# Nanobody Variants Against a TusA Family Sulfurtransferase

The target, a sulfurtransferase TusA family protein from Pseudomonadota: MRVSWLRRFRKRDPVPPAPVVTRDIELPGLGSITVSRSIDCTGDSCPRPQLLTMKTLEQMREGEIMELLSDNPASVEAIPAMMLVLYSTHLATIKGDGGWRIYVRKGL

The starting nanobody, numbered sequentially rather than by an antibody scheme: QLQLVESGGGLVQAGGSLRLSCTASGSTYNMGWFRQGPGKEREFVAYIMGIDGTTYYADSVKGRFTISRDNAKNTLYLQMNSLKSEDTAVYYCAAISLSNLSRAVWGKGTRVTVSS

A model of the two together, with the target as the first chain:
């Protein structure tokens, strides 16, 4: 049985998920990687960056890499360990001027 | 192609210790240990991050197991102390390829049996 508010949330979100955005980036010491999703959680507090990351990973295939932008230190600290529970893995966290860029691979 | 070979499994009494090794044939980034007990799904045990060497452990093994790696030998270790019957499983090494971070490789596993 599907709960009507869950169906409405998943099917009736006001904006459909952003299309796959493929871009190559250089990571220090790791060379070029292809990022297939990027979400901007700047200004968000826990748990929103974590929940959006989970939702984004559900859309991804094994081996694809996503980028998360966050300026919340607690969220940045929590993401790496949480990925292993989600059958995903943290690749890197890069500090910038206004926050962090976090890279996560779907699958281990 | 990157290959992983585990060793060090065997039969051990409860309360005992074992050290597992996993030798990689090429450059690796993240590496970790997973296990599959009888009738269970494969589960995370311990992981070490390539970027900075930070380690993570499943709650069931914290304080008893230690993951480490020797980059000169291309070898990952799992020191398992205070073993319990619940630790009985096939232990798998996994690694992300350094040359292609989208690619992960699994070993064939090494069996650990903890007897009473």
């Amino acid at each position: 049985m599907r709960v009507s508010w869950l169906r409405r949330f998943r099917k009736r979100d006001p904006v459909p998920p952003a299309p796959v955005v493929t871009r190559d980036i250089e990571l220090p010491g790791l060379g070029s990687i292809t990022v297939s999703r990027s979400i901007d959680c700047t200004g968000d507090s826990c748990p929103r960056p974590q929940l959006l990351t989970m939702k984004t990973l559900e859309q991804m295939r094994e081996g694809e890499i996503m980028e998360l932008l966050s300026d919340n230190p607690a969220s940045v600290e929590a993401i790496p360990a949480m990925m292993l529970v989600l059958y995903s893995t943290h690749l890197a966290t890069i500090k910038g001027d206004g926050g962090w860029r976090i890279y996560v691979r779907k699958g281990l | 192609q990157l290959q992983l070979v585990e060793s060090g499994g065997g039969l051990v009494q409860a309360g005992g210790s074992l050290r597992l090794s996993c030798t990689a044939s090429g450059s690796t980034y993240n590496m970790g240990w997973f296990r599959q007990g009888p009738g269970k799904e494969r589960e995370f045990v311990a992981y070490i991050m390539g970027i900075d060497g930070t380690t993570y452990y499943a709650d069931s093994v914290k304080g008893r197991f230690t993951i480490s790696r020797d980059n000169a030998k291309n070898t990952l270790y799992l020191q398992m102390n205070s073993l319990k019957s619940e630790d009985t499983a096939v232990y798998y090494c996994a690694a992300i390829s350094l040359s292609n971070l989208s690619r992960a490789v699994w070993g064939k596993g090494t069996r650990v049996t903890v007897s009473s």

All structures and binding outcomes described here are computed predictions, not measurements.

## Trial 1: I51Y

Following I51Y, the nanobody is predicted to bind the target far more strongly. Its Ile51 only grazes target Leu91, whereas Tyr51 lies against His90, Ala92 and Thr93 of the same strand and hydrogen-bonds to the Thr93 backbone. A broad ring tipped with a hydroxyl probably suits this strand because it can both cover the surface and reach a backbone polar group. This variant becomes the working design.

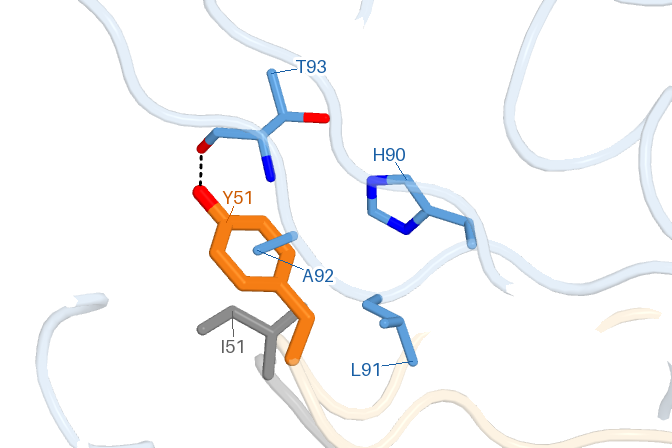
I51Y, with the old side chain in gray, the new one in orange, and target His90, Leu91, Ala92 and Thr93 in blue. In every panel, a dashed line is a polar contact in that particular model; the text counts only contacts that most of the models share.

## Trial 2: Y47L/I96L

The binding prediction for Y47L/I96L is a gain. Binder Leu47 still rests on target Leu84 but gives up the tyrosine's contacts with Thr89 and the Leu108 backbone. Binder Leu96 keeps target Arg105 and adds packing against Leu108, while binder Leu101 loses target Leu91. The added nonpolar contact may help, but with so much lost, the contacts do not readily explain the gain. Both mutations carry forward.

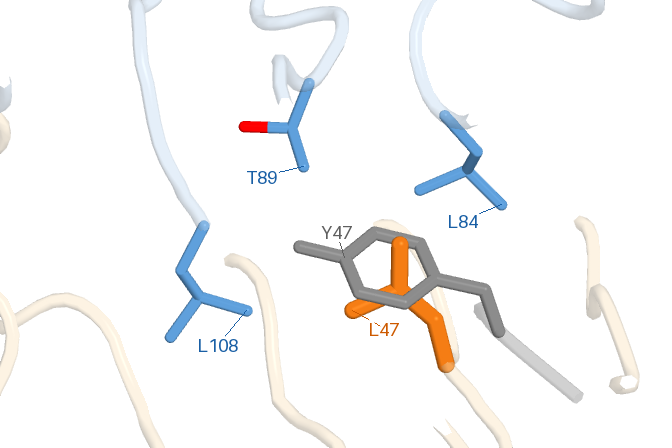
Y47L beside target Leu84, Thr89 and Leu108.

## Trial 3: Y51L/S102G

With Y51L/S102G, predicted affinity falls sharply. The nanobody adopts a different pose, in which Leu51 meets target Glu58 instead of the strand around Thr93. Binder Ser102 had hydrogen-bonded to the target's Gly63 backbone and Arg105, but Gly102 merely brushes Gln50, Ala78 and Met82. Two attachment points change together, so neither takes sole blame. The working design stands.

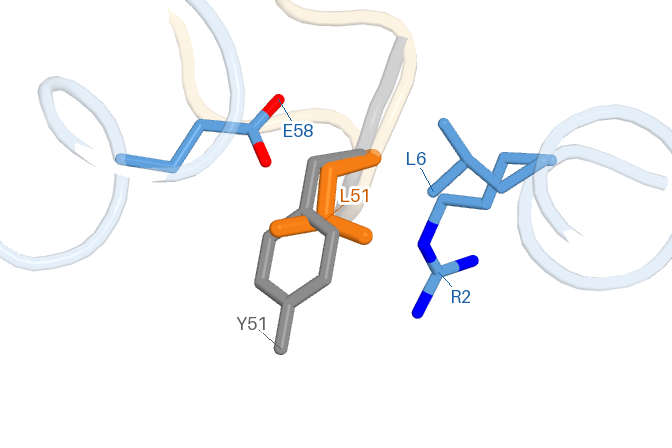
Y51L, with the old binder laid onto the new pose, near target Arg2, Leu6 and Glu58.

## Trial 4: Y29F/L96T

The Y29F/L96T variant's predicted affinity sinks far below that of the working design. No reliable pose emerges, so only the old contacts offer clues. Phe29 lacks the hydroxyl that binder Tyr29 directs at the target's Leu91 backbone, and Thr96 offers less nonpolar surface than leucine to target Arg105 and Leu108. Either could matter, and neither mutation is kept.

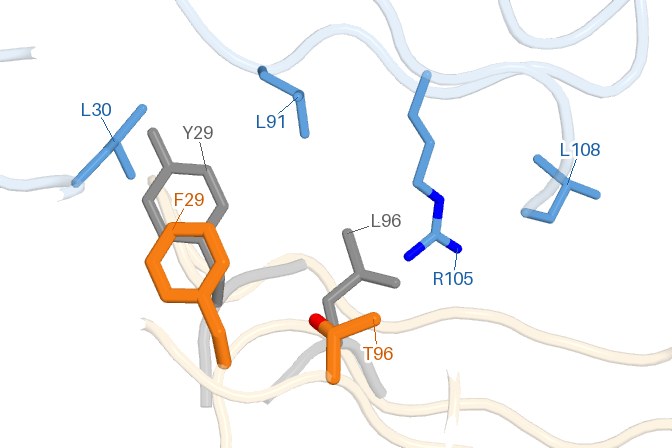
Y29F/L96T with target Leu30, Leu91, Arg105 and Leu108.

## Trial 5: Y29V/L101D

After Y29V/L101D, the computed affinity is much lower, and the nanobody cannot be placed with confidence. Its Tyr29 and Leu101 both cover target Leu30 in the working design. Valine is probably too short to replace the ring and cannot supply its hydrogen bond, while aspartate would bring a charge against a hydrophobic patch. The pair is set aside.

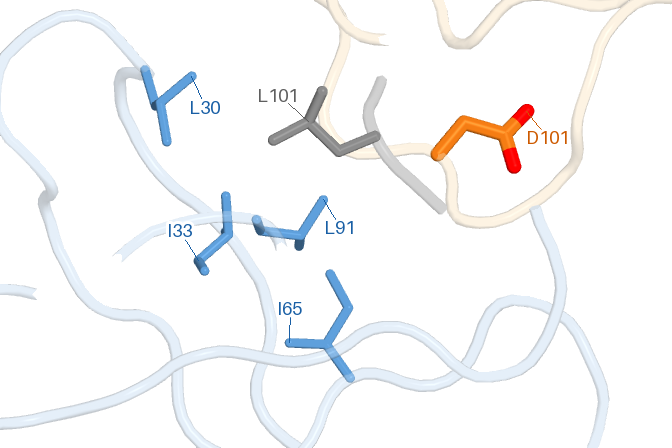
L101D, laid onto the earlier design's pose, with target Leu30, Ile33, Ile65 and Leu91.

## Trial 6: L98F/S102G

If you make L98F/S102G, predicted binding goes down steeply. The pose changes: binder Leu98 had skimmed target Gly29 and Leu30, and Phe98 now skims Met54. Binder Gly102 loses the serine's hydrogen bonds and lands near target Gln50, Ala78 and Met82, as in trial 3. That repetition casts suspicion on S102G, although neither trial isolates it. The working design is unchanged.

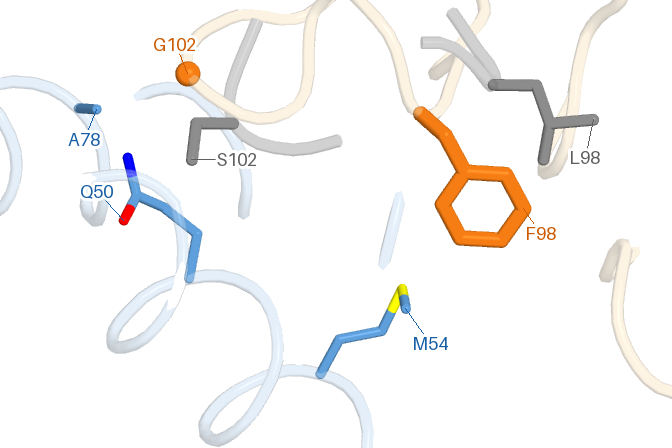
L98F/S102G, with the old binder laid onto the new pose, near target Gln50, Met54 and Ala78.

## Trial 7: M49Y/L96I/L98R

Following M49Y/L96I/L98R, the nanobody is expected to bind more strongly. Where its Met49 touched only target His90, Tyr49 contacts Pro80, Thr89 and His90 and hydrogen-bonds to the backbones of Pro80 and His90. Binder Arg98 adds a hydrogen bond to the backbone of target Gly29, in a loop, and Ile96 retains the leucine's partners. Long side chains reaching backbone groups plausibly help, though their shares cannot be separated. All three mutations enter the working design.

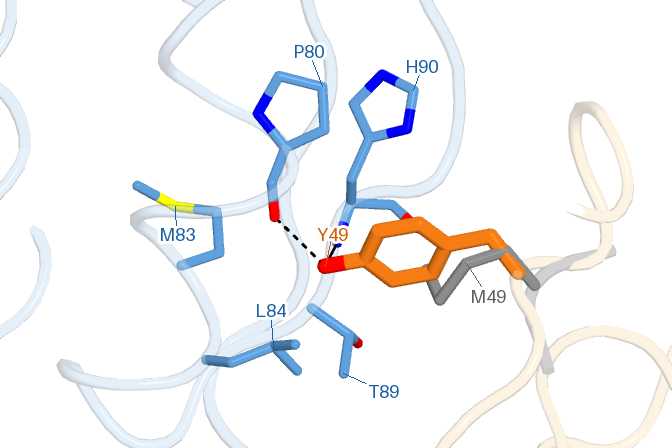
M49Y among target Pro80, Met83, Leu84, Thr89 and His90.

## Trial 8: N30L

The binding prediction for N30L is a large loss, with no dependable pose. Binder Asn30 hydrogen-bonds to the backbone of target His90. Leucine is similar in size but has no amide, so it would probably leave that backbone group covered and unpaired. Because the mutation stands alone, it points directly to the importance of this position. Asn30 stays.

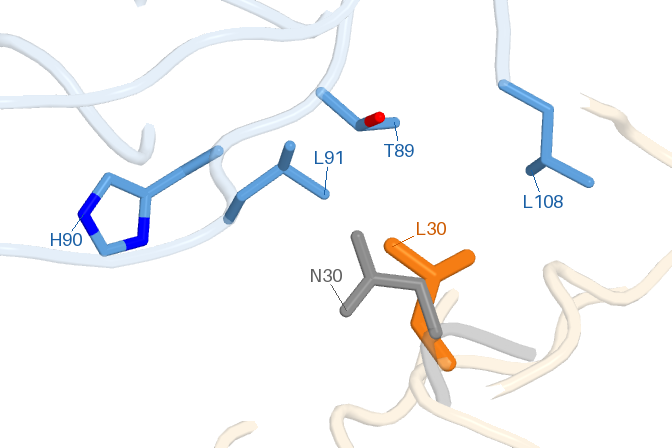
N30L, laid onto the earlier design's pose, with target Thr89, His90, Leu91 and Leu108.

## Trial 9: Y51L

With Y51L alone, predicted affinity drops sharply, and the modelled complex becomes uncertain. Leucine has neither the flat ring that binder Tyr51 spreads over target His90, Ala92 and Thr93 nor its hydroxyl. Together with the weaker isoleucine of the starting design, this suggests that hydrophobicity alone is insufficient here. The working design keeps Tyr51.

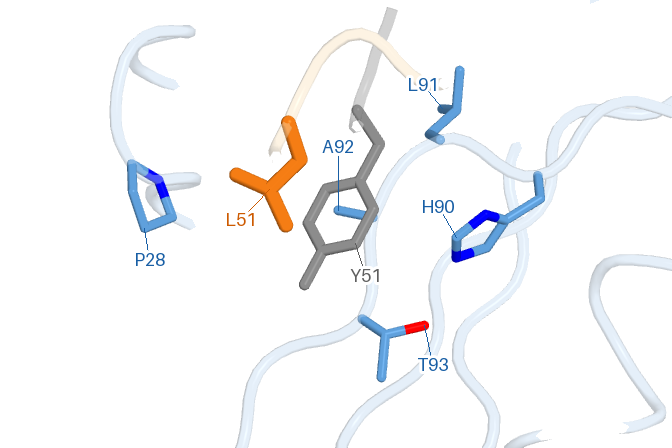
Y51L with target Pro28 and His90 through Thr93.

## Trial 10: Y49T/A95I/L101Y

The Y49T/A95I/L101Y variant's computed affinity falls far below that of the working design, and no trustworthy pose is found. Binder Thr49 is probably too short to span target Pro80 and His90. Ile95 enlarges a binder residue that scarcely meets target Leu108, and Tyr101 adds bulk where leucine fits against target Leu30 and Ile33. The cause remains unresolved, and all three mutations are dropped.

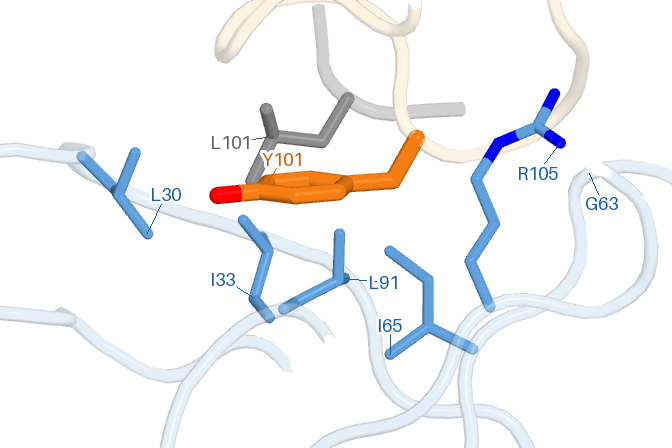
L101Y, laid onto the earlier design's pose, with target Leu30, Ile33, Gly63, Ile65, Leu91 and Arg105.

## Trial 11: Y29F/Y49N

After Y29F/Y49N, the predicted affinity is lower. Binder Phe29 still covers target Leu30 and Leu91 but loses the hydrogen bond. Binder Asn49 bonds to the backbones of target His90 and Leu91, without the tyrosine's packing or its bond to Pro80. Packing also lapses between binder Leu47 and target Leu84, and between binder Tyr51 and target Thr93. The new polar contact apparently cannot repay these losses, and the working design stands.

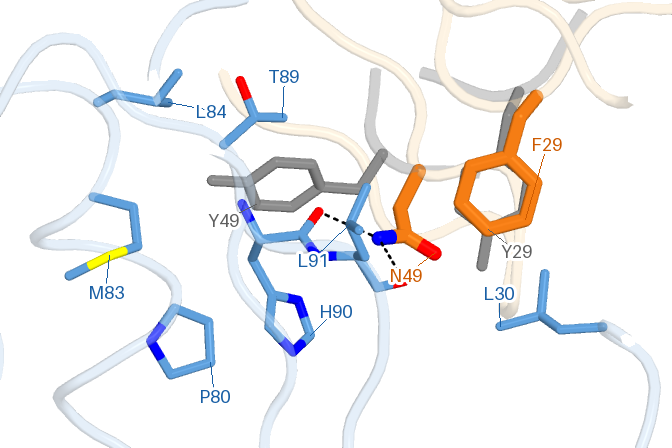
Y29F/Y49N with target residues including Leu30, Pro80, Leu84, His90 and Leu91.

## Trial 12: Y29Q/L101Y

If you make Y29Q/L101Y, modelled binding goes down greatly. Binder Gln29 preserves the bond to the target's Leu91 backbone but not the packing against Leu30 and Leu91, the reverse of phenylalanine. Binder Tyr101 keeps the leucine's contacts and adds a bond to the target's Leu30 backbone, yet neighboring Ser102 loses its bond to target Gly63. The missing ring at 29 or a disturbance around 101 could be responsible. Neither mutation is kept.

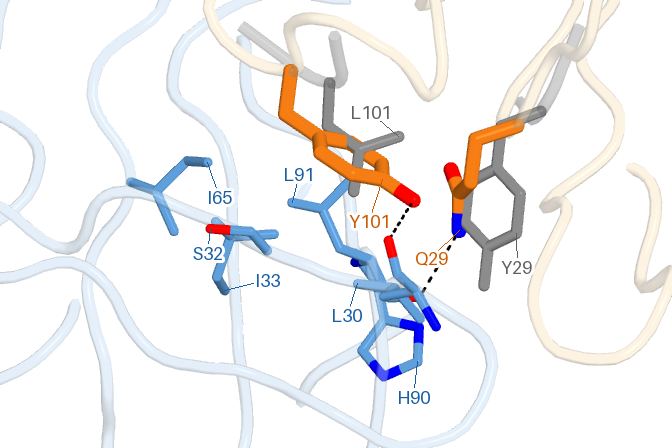
Y29Q/L101Y with target Leu30, Ser32, Ile33, Ile65, His90 and Leu91.

## Trial 13: Y29H/A95G

Following Y29H/A95G, the nanobody is predicted to bind about as strongly as before. Its His29 both sits against target Leu30 and Leu91 and bonds to the Leu91 backbone, suggesting that another polar ring can do both of tyrosine's jobs. Binder Gly95, like alanine, hardly reaches target Leu108. With no clear gain, the working design retains Tyr29 and Ala95.

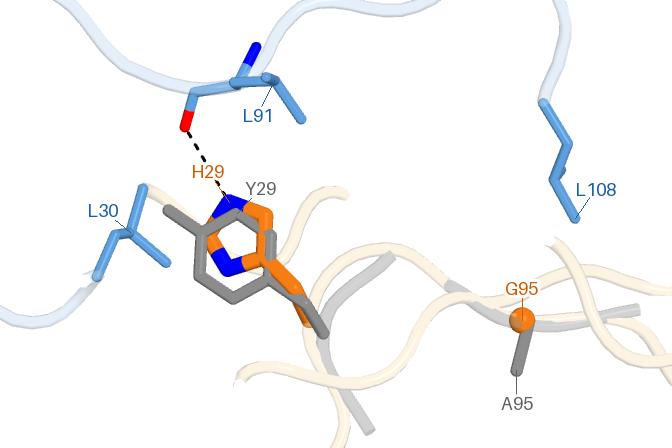
Y29H/A95G with target Leu30, Leu91 and Leu108.

## Trial 14: Y49F/R103E

The binding prediction for Y49F/R103E is a large loss, and the nanobody's placement is unreliable. Phe49 removes the hydroxyl available for bonding to the target backbone around Pro80 and His90. R103E reverses the charge of a binder residue that only brushes target Arg105. Glutamate might seem a good partner for that arginine, but any such benefit fails to show in this pair. Both mutations are discarded.

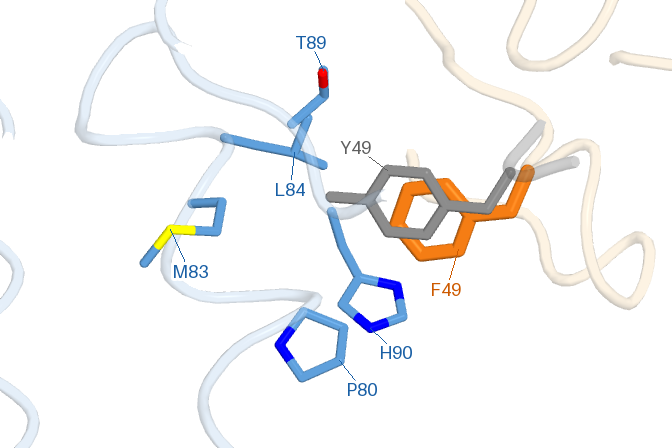
Y49F, laid onto the earlier design's pose, with target Pro80, Met83, Leu84, Thr89 and His90.

## Trial 15: Y56P/A94W

With Y56P/A94W, predicted affinity rises. Binder Ala94 touched only target Leu108, while the much larger Trp94 spans Leu108 and Thr89. Target Thr89 also gains a hydrogen bond from binder Asn30 and packing from Ile96, and binder Trp106 bonds to the target's Leu108 backbone.

In exchange, binder Pro56 gives up the tyrosine's contacts with target Ala81 and Leu84, and binder Tyr49 releases target Pro80 and Thr89. A closer fit around Thr89 and Leu108 may outweigh a looser hold on the helix, though neither mutation is tested alone. Both join the working design.

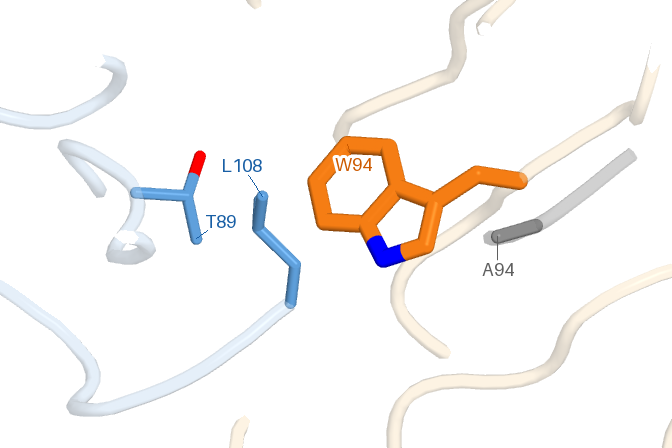
A94W beside target Thr89 and Leu108.

## Trial 16: Y51L

In this new background, the Y51L variant's predicted affinity sinks far below that of the working design. Binder Leu51 still touches target Ala92 but loses both packing and hydrogen bonding at Thr93. Although binder Trp94 gains a bond to the target's Leu108 backbone, binder Asn30, Leu47 and Tyr49 lose contacts with target Thr89, Leu84 and His90, respectively. Tyr51 thus seems to steady the wider interface, and it is retained.

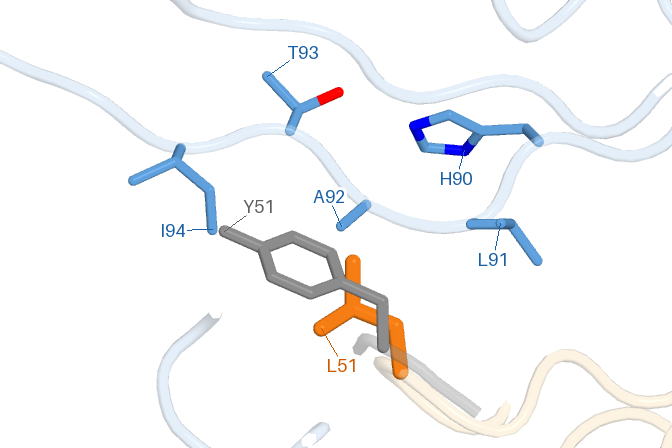
Y51L along target His90 through Ile94.

## The final design and what the target favors

The best design of the series comes from trial 15: QLQLVESGGGLVQAGGSLRLSCTASGSTYNMGWFRQGPGKEREFVALIYGYDGTTPYADSVKGRFTISRDNAKNTLYLQMNSLKSEDTAVYYCWAISRSNLSRAVWGKGTRVTVSS

It differs from the start by Y47L/M49Y/I51Y/Y56P/A94W/L98R and is predicted to bind far more strongly, with a confidently modelled interface.

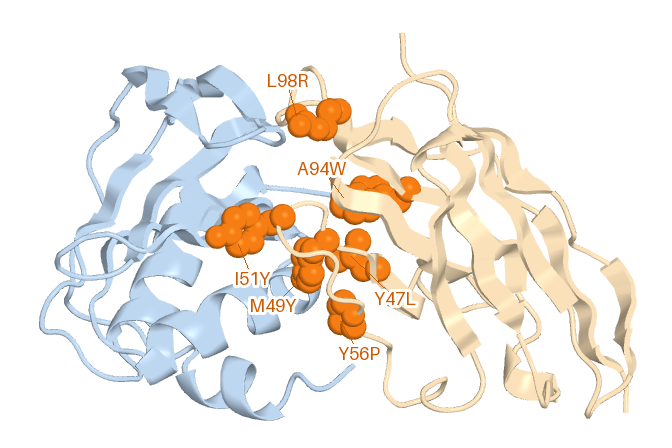
The final complex, with the target in pale blue, the binder in pale orange and side chains that differ from the start as orange spheres.

The predictions favor a binder that covers the target strand from Thr89 to Thr93 while hydrogen-bonding to its backbone. Single mutations give the firmest evidence, supporting tyrosine at binder position 51 and asparagine at 30. Combined mutations suggest a polar ring, tyrosine or histidine, at 29, and tyrosine at 49.

Around this core, the favored binder places hydrophobic Phe44 and Leu47 on target Leu84, and Phe34, Trp94 and Trp106 around target Leu108. It has isoleucine or leucine at 96 against target Arg105, and Leu101 against target Ile33 and Leu91. Its polar Arg98 and Ser102 reach the backbones of target Gly29 and Gly63.

The predictions argue against aliphatic replacements at binder positions 30 and 51. Less certainly, because other mutations accompany them, they also disfavor glycine at 102, aspartate or tyrosine at 101, glutamate at 103, and removing either the ring or the hydrogen-bonding group at 29 or 49.